Side-chain swaps in a minibinder against an archaeal glycosyl transferase family 28 protein

The target is the glycosyl transferase family 28 C-terminal domain-containing protein of a Candidatus Diapherotrites archaeon: MQKIIFIAVGTHPMQFNRLLEEIDKLIGNKKLVGNIFAQTGYSTYAPKHCKYSKFLDFGAFKKRMKSADLIITHGGEGIIGTALQMSKKMIIVPRLKKFNEHTNDHQLEITKAVASAGNAIAVYDIAELENALKQINEIKLKQTAHAKGIIKIIEGFLNEK

The starting binder has 63 residues: MSEEAIRKKFRKLKIKLKILLWRNNGDLSPEEIEKLLDRFQKKFERIYKRGEYKKVFDKFEKL

Predicted complex (target, then binder):
């Protein structure tokens, strides 16, 4: 079975062509192989080597995420949270202010935290994406059974005087 | 610790809790998780005003 790869740049109106161009180059050079689909959003670059759509409705987006073996995405908390809930491997390329991809660097904090927790590989310099692709097959997402325990601890704390 | 250092530590704790909740949480939607963490933030502000912020870290840092 061919690996299913979902690429999502999010819906922020600023450009994220840095990711899309590198992904397309890696597909064309056979460094990224699989059944690849990209959600390109407001970004103007149109991939030459994979299928894409600018926007997906919520159901279609969720189906793409559920079927994916690998998610390559920006540092958006919504898609990161959904991917972790679905136990998906991720490569995260945060949008950066210096590339005019967002108005600030707010995606860095969540990206660093998720990568430090061993749940994803963070890519800050797009030239490192190829190495992340080689390494992601060896990563094992940590599964924790104590999420219900955490909710109880937080709720108990919230109810204390 | 300075107020800035305390608040930075709390922000990091909140992110850690968010990731833990995302990983293994079939019972709460992402929206419900955000509401829970907002209540947690508000509780921290009250505890901080009382000078009791160490209780938060003592309780949650080992998760």
């Amino acid at each position: 079975m061919q690996k299913i790869i979902f690429i999502a740049v999010g819906t922020h109106p600023m450009q994220f062509n840095r990711l899309l161009e590198e992904i397309d180059k890696l597909i064309g050079n056979k460094k990224l192989v699989g059944n690849i689909f990209a959600q390109t959003g407001y970004s103007t670059y149109a991939p030459k080597h994979c299928k894409y759509s600018k926007f997906l409705d919520f159901g279609a987006f969720k189906k793409r995420m559920k079927s994916a073996d690998l998610i390559i995405t920006h540092g958006g908390e919504g898609i990161i949270g959904t991917a972790l809930q679905m136990s998906k491997k991720m490569i995260i390329v945060p949008r950066l202010k210096k590339f005019n991809e967002h108005t600030n660097d707010h995606q860095l904090e969540i990206t660093k935290a998720v990568a430090s927790a061993g749940n994803a590989i963070a890519v800050y310099d797009i030239a490192e994406l190829e190495n992340a692709l080689k390494q992601i097959n060896e990563i094992k997402l940590k599964q924790t059974a104590h999420a219900k325990g955490i909710i109880k601890i937080i709720e108990g704390f919230l109810n204390e005087k | 610790m300075s107020e800035e250092a305390i608040r930075k530590k709390f922000r990091k704790l909140k992110i850690k809790l968010k990731i833990l909740l995302w990983r293994n949480n079939g019972d709460l939607s992402p929206e419900e998780i955000e509401k829970l963490l907002d209540r947690f933030q508000k509780k921290f502000e009250r505890i901080y005003k009382r000078g009791e912020y160490k209780k938060v870290f003592d309780k949650f840092e080992k998760l």

The site spans two neighboring surfaces. The binder's first helix lies against target helices bearing Glu77 to Gln85 and Glu109 to Val114, while its second and third helices meet the largely hydrophobic helical face from target Ile150 to Leu158. Residues named below with numbers up to 63 are the binder's, and all higher ones are the target's.

All structures here are predicted, and every verdict on binding comes from scoring their interfaces, with nothing measured. Each variant is compared with the parent sequence, the best design at that point.

1. What does Lys43Arg do? Prediction: The variant is inferior by the score. In the second helix, Lys43 rests on target Phe157 and Leu158 and hydrogen-bonds to the backbone of Phe157 and Glu160. Arginine keeps the packing but bonds to the backbone of Glu160 and Lys161, suggesting that lysine better fits the end of this target helix.

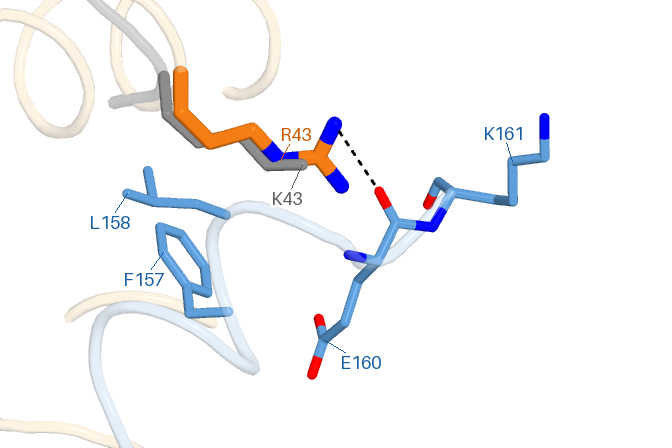
Lys43Arg, with the old side chain gray, the new one orange, and target Phe157, Leu158, Glu160 and Lys161 blue. Here and below, any dashes link polar atoms that lie close in one sampled model; the text follows the consensus of the predictions, so the two can differ.

2. How does Trp22Gly+Ile33Asn+Val56Glu fare? Prediction: It is strongly disfavored by the calculation, and no reliable bound arrangement emerges. In the parent, Trp22 spreads across target Glu77, Ile80, Gly81, Leu84 and Ile110, Val56 meets Phe157, and Ile33 only grazes Gln85. Removing the indole and putting a charge beside Phe157 could both be costly.

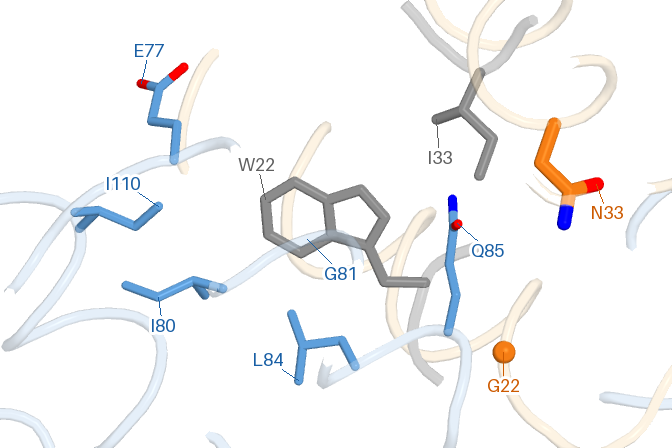
Trp22Gly and Ile33Asn near target Ile80, Leu84, Gln85 and Ile110.

3. What follows from Trp22Lys+Leu28His+Arg39His? Prediction: This variant is far inferior by the score and cannot be placed with confidence. Lysine probably cannot fill the broad, mostly nonpolar seat of Trp22. However, the histidines replace residues touching target Ile151 and Leu158, so the cause may be shared.

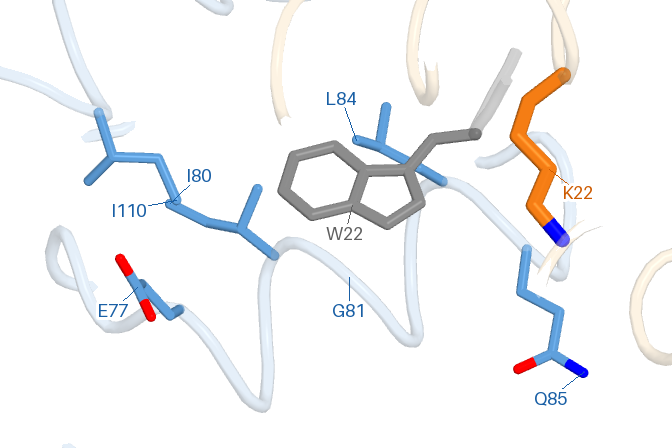
Trp22Lys beside target Glu77, Ile80, Leu84 and Ile110.

4. How does Leu20Asp compare? Prediction: The two designs are about level by the score, and the parent sequence stays. Both leucine and aspartate contact target Ile150 from the first helix. Tolerance of a charge suggests that this position depends little on hydrophobic burial.

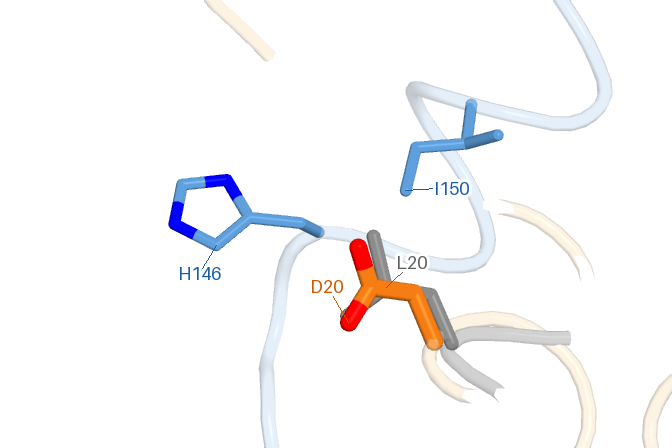
Leu20Asp with target His146 and Ile150.

5. What is the effect of Phe60Tyr? Prediction: The swap is heavily disfavored by the calculation. From the third helix, Phe60 touches target Ile153, Ile154 and Phe157. Tyrosine loses Ile154, while binder Phe40 loses its packing against Leu158 and Lys59 its packing against Phe157. The added hydroxyl may fit this nonpolar patch poorly and unsettle its neighbors.

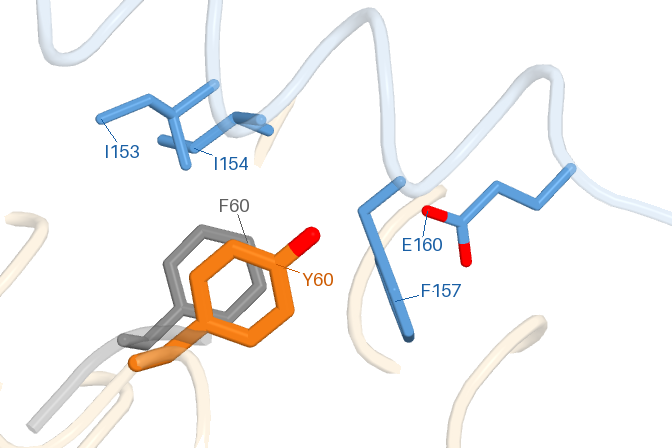
Phe60Tyr against target Ile153, Ile154 and Phe157.

6. Where does Ile15Gln+Ile19Trp+Lys59Arg stand? Prediction: It is far inferior by the score, with no dependable pose. In the parent, Ile15 touches target Glu109, Ile19 fits against Ile110, Ala113 and Val114, and Lys59 pairs with Glu160. Crowding by tryptophan at 19 is plausible, though that swap is not tested alone.

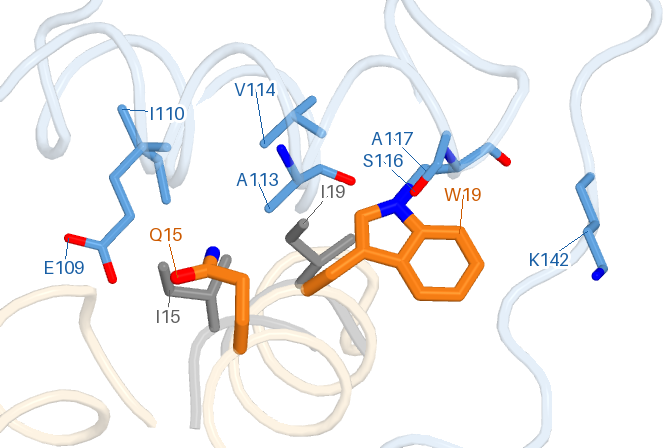
Ile19Trp and Ile15Gln near target Glu109, Ile110, Ala113 and Val114.

7. What happens with Leu21Glu+Arg23Leu+Lys43Gln? Prediction: The calculation strongly disfavors it. Glu21 keeps target Ile151 but loses Ile150, and brings a charge to a hydrophobic surface. Leu23 gives up hydrogen bonds to Ala117 and Asn119, lying against Leu84 and Asn119 instead. Gln43 retains only Leu158, without lysine's backbone bonds. Any of these changes could contribute.

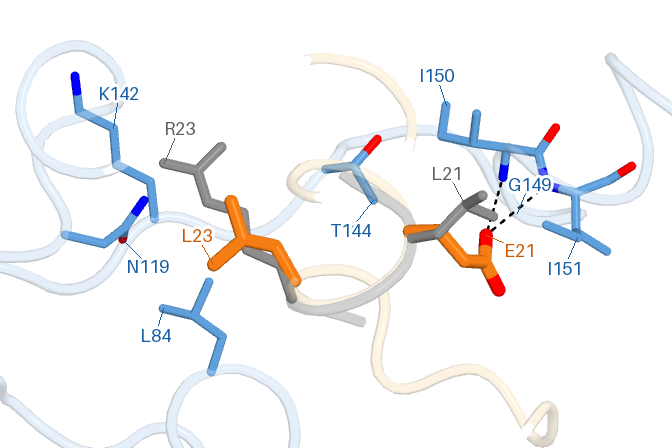
Arg23Leu and Leu21Glu with target Leu84, Asn119, Ile150 and Ile151.

8. What does Leu63Val do? Prediction: The calculation shows no clear preference, so the swap is not kept. The binder's last residue shifts from target Ile153 to Ile150, and binder Leu17 replaces Leu20 against Ile150. These exchanges appear to balance.

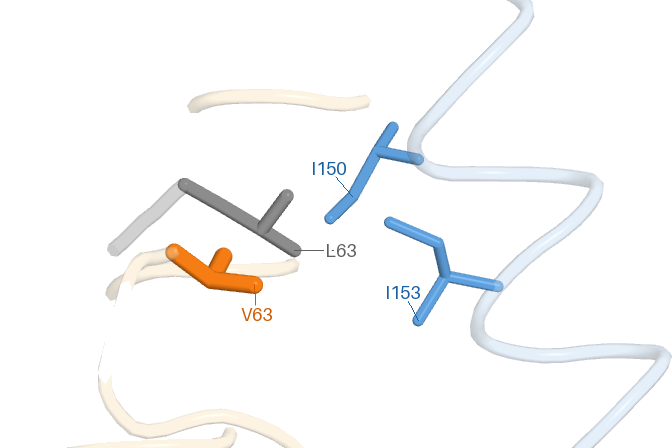
Leu63Val beside target Ile150 and Ile153.

9. How does Leu20Met+Trp22Phe+Arg23Gln fare? Prediction: It roughly ties by the score, leaving the parent sequence in place. Phe22 covers target Gly81, Leu84 and Gln85 but misses Glu77, Ile80 and Ile110. Meanwhile, Met20 adds contacts with the target loop at Thr144, His146 and Ala147, and Gln23 hydrogen-bonds to Asn119 and along Lys142 to Thr144. Gains at the loop may offset the smaller ring.

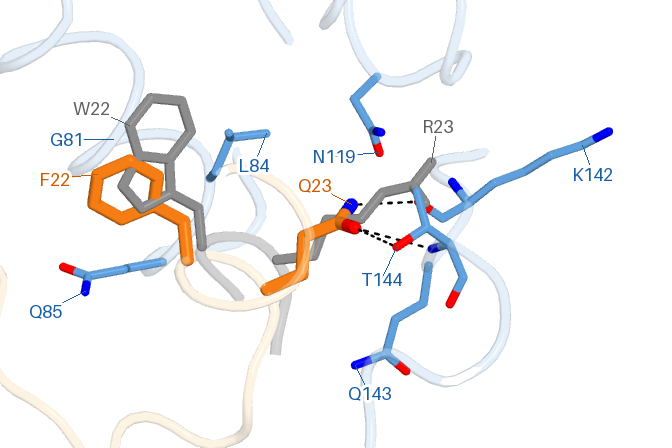
Arg23Gln and Trp22Phe with target Leu84, Gln85, Asn119 and Thr144.

10. What comes of Leu17Trp? Prediction: The variant is far inferior by the score. Leu17, in the first helix, only brushes target Ile154. Tryptophan settles against that residue, while binder Phe60 loses contact with it. The bulky ring may disturb how the binder's helices fit together over this patch, outweighing its own new contact.

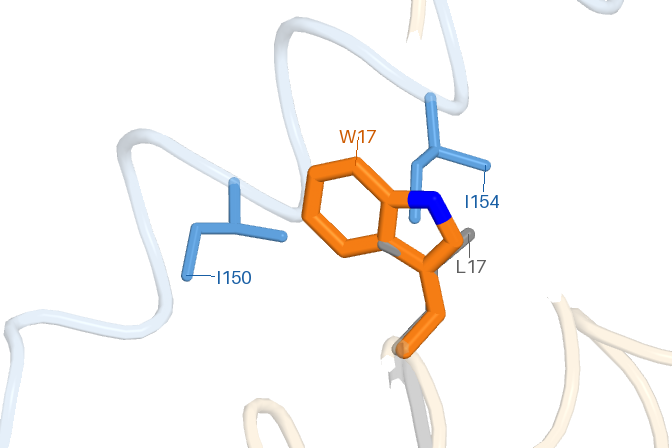
Leu17Trp near target Ile150 and Ile154.

11. How does Trp22Phe+Asn24Gln+Leu37Met compare? Prediction: It is disfavored by the calculation. Phe22 again falls short of target Glu77, Ile80 and Ile110. In the binder's loop, Gln24 moves a hydrogen bond from the backbone of Thr144 to that of Ala147. Met37 scarcely reaches Ile154, where leucine has no steady contact. Here the smaller ring seems to go uncompensated.

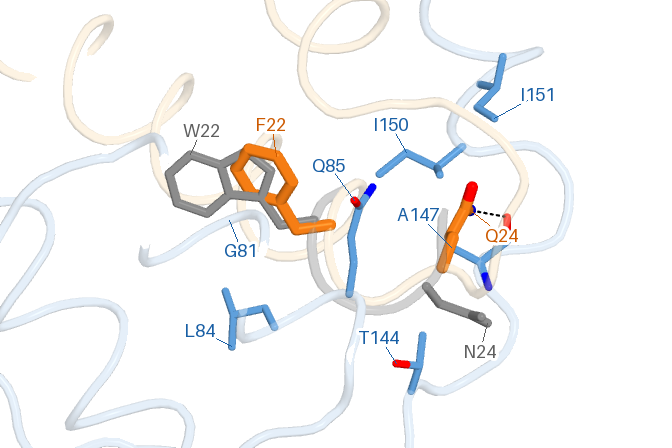
Trp22Phe and Asn24Gln with target Leu84, Gln85, Thr144 and Ala147.

12. What is the effect of Arg23Ile? Prediction: The score is essentially unchanged, and the parent sequence stays. Isoleucine lies against target Leu84 and Asn119 without arginine's hydrogen bonds to Ala117 and Asn119. Those bonds seem replaceable, which points toward positions 21 and 43 to explain variant 7.

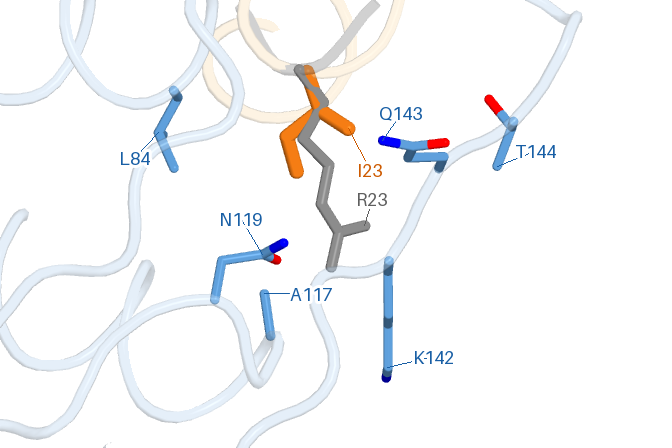
Arg23Ile beside target Leu84, Ala117 and Asn119.

13. What does Leu21Ala do? Prediction: The variant is superior by the score and becomes the parent sequence. Leu21 presses on target Ile150 and Ile151, whereas alanine hardly reaches them. Binder Leu20 now meets Ala147, Leu36 meets Ile151, and Arg23 bonds to the backbone of Lys142, so a smaller side chain may let its neighbors settle. Some contacts disappear, including Phe60 with Ile154, so that loss alone is unlikely to explain variants 5 and 10.

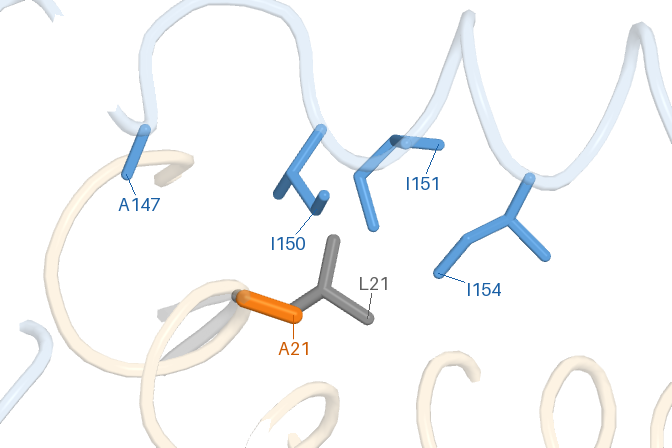
Leu21Ala against target Ala147, Ile150, Ile151 and Ile154.

14. Where does Leu17Glu+Lys43Met+Phe60Asp stand? Prediction: It is strongly disfavored by the calculation, and its placement is uncertain. In the parent, Leu17 skims target Ile150 and Ile154, and Phe60 rests on Ile153 and Phe157. Two carboxylates probably suit that oily face badly, and methionine's side chain cannot donate the hydrogen bonds of Lys43.

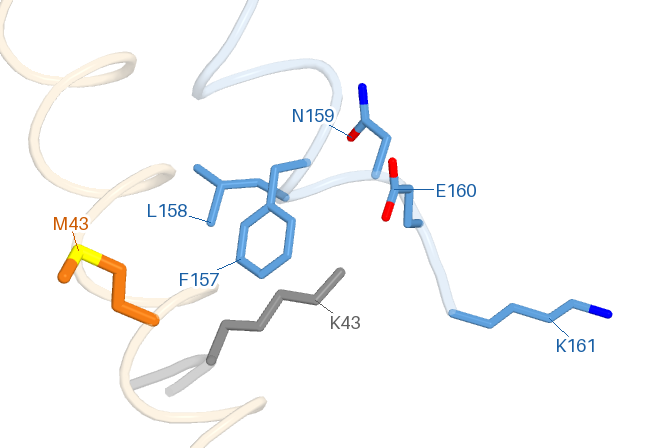
Lys43Met, laid onto the parent's pose, near target Phe157, Leu158 and Glu160.

15. What follows from Lys18Arg+Arg23Asn+Lys43Phe? Prediction: By the score, it is far inferior. Arg18 preserves the salt bridge to target Glu77, and Asn23 keeps the bond to Asn119 while losing Leu84 and Lys142. Phe43 still touches Phe157 and Leu158 but makes none of lysine's backbone bonds. That loss is a likely contributor, consistent with the earlier swaps at 43.

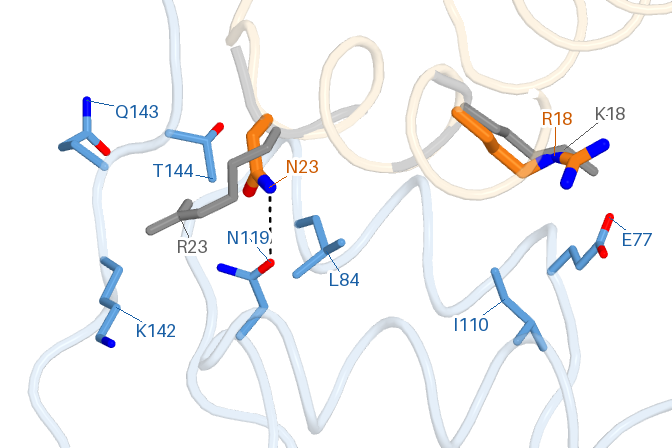
Arg23Asn and Lys18Arg with target Glu77, Asn119, Lys142 and Thr144.

16. How does Arg23Gln+Asn25Tyr+Pro30Val fare? Prediction: It is favored by the calculation, and all three swaps join Leu21Ala in the parent sequence. Gln23 retains just the bond to target Asn119. In the loop, Tyr25 leaves Ile151 to lie on Gln85 and bond to its backbone. Val30, early in the second helix, adds Gly81 and Thr82 to proline's Gln85 contact, and binder Asn24 gains Thr144 and Lys148. Wider coverage around Gln85 may explain the gain, but no swap is isolated.

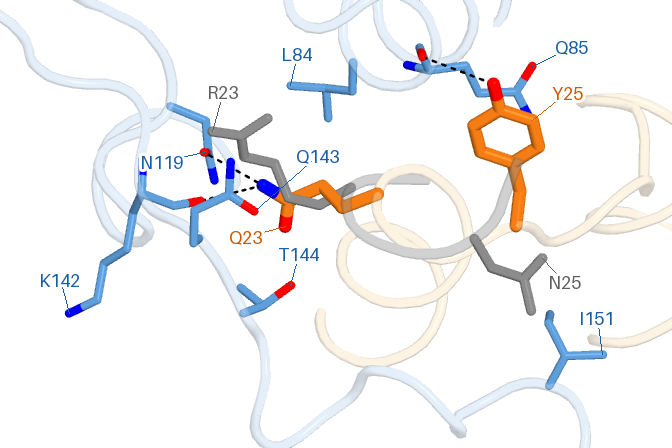
Arg23Gln and Asn25Tyr near target Gln85, Asn119 and Ile151.

17. What happens with Ile15Leu+Trp22Phe+Gly26Pro? Prediction: The calculation disfavors it by a wide margin. Leu15 extends from target Glu109 to Ile110 and Ala113, and Pro26 gains Gln85. However, Phe22 loses Glu77, Ile80 and Ile110, and binder Arg11, Lys18 and Ile19 each lose a packing contact. The smaller ring, a stiffer loop or both may shift the first helix.

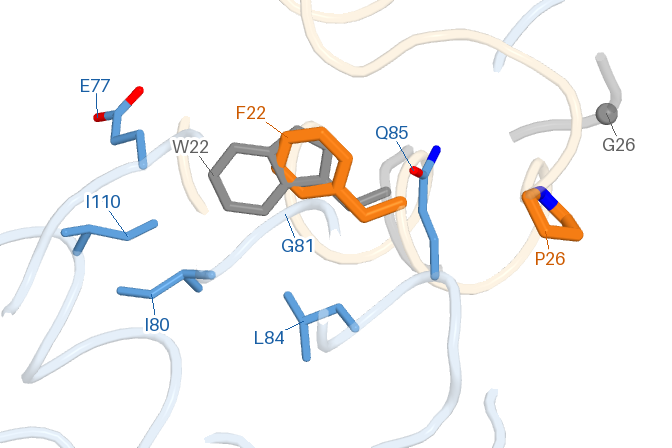
Trp22Phe and Gly26Pro beside target Gly81, Leu84, Gln85 and Ile110.

The best design overall is variant 16, which carries Leu21Ala+Arg23Gln+Asn25Tyr+Pro30Val. It is far superior to the start by the score, and its interface is predicted with confidence.

Its sequence is: MSEEAIRKKFRKLKIKLKILAWQNYGDLSVEEIEKLLDRFQKKFERIYKRGEYKKVFDKFEKL

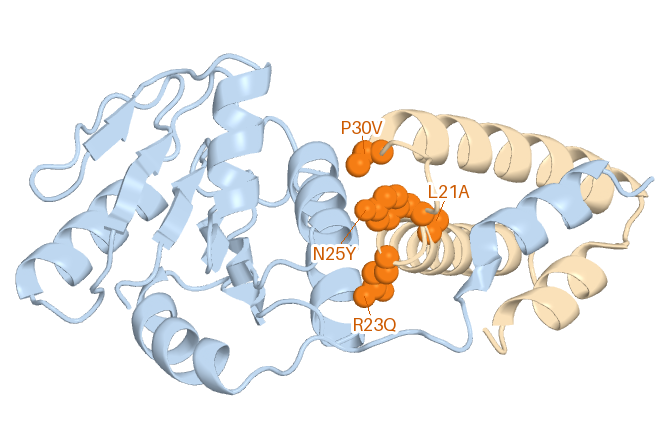
The final complex, with the target pale blue, the binder pale orange and side chains that differ from the start as orange spheres.

The predictions favor a binder that covers both target surfaces with well-fitted hydrophobic side chains. In the first helix, that means Trp22 against target Ile80, Leu84 and Ile110, and Ile19 against Ile110, Ala113 and Val114, alongside salt bridges from Arg11 to Glu109 and Lys18 to Glu77. Swaps at 19 and 22 occur only in combinations, and phenylalanine at 22 breaks even in just one of three. On the target's Ile150 to Leu158 face, the favored design uses Leu36, Phe40 and especially Phe60, with Lys43 bonding to the backbone at the helix end.

Between these anchors, the calculation prefers a small alanine at 21 and, as a set, Gln23, Tyr25 and Val30, which reach target Asn119 and the surface around Gln85. Binder positions 20, 23 and 63 tolerate some variety. The predictions argue against tryptophan's bulk at 17, a hydroxyl or charge at 60, replacing Lys43 and, less directly, removing the aromatic ring at 22 or enlarging Ile19.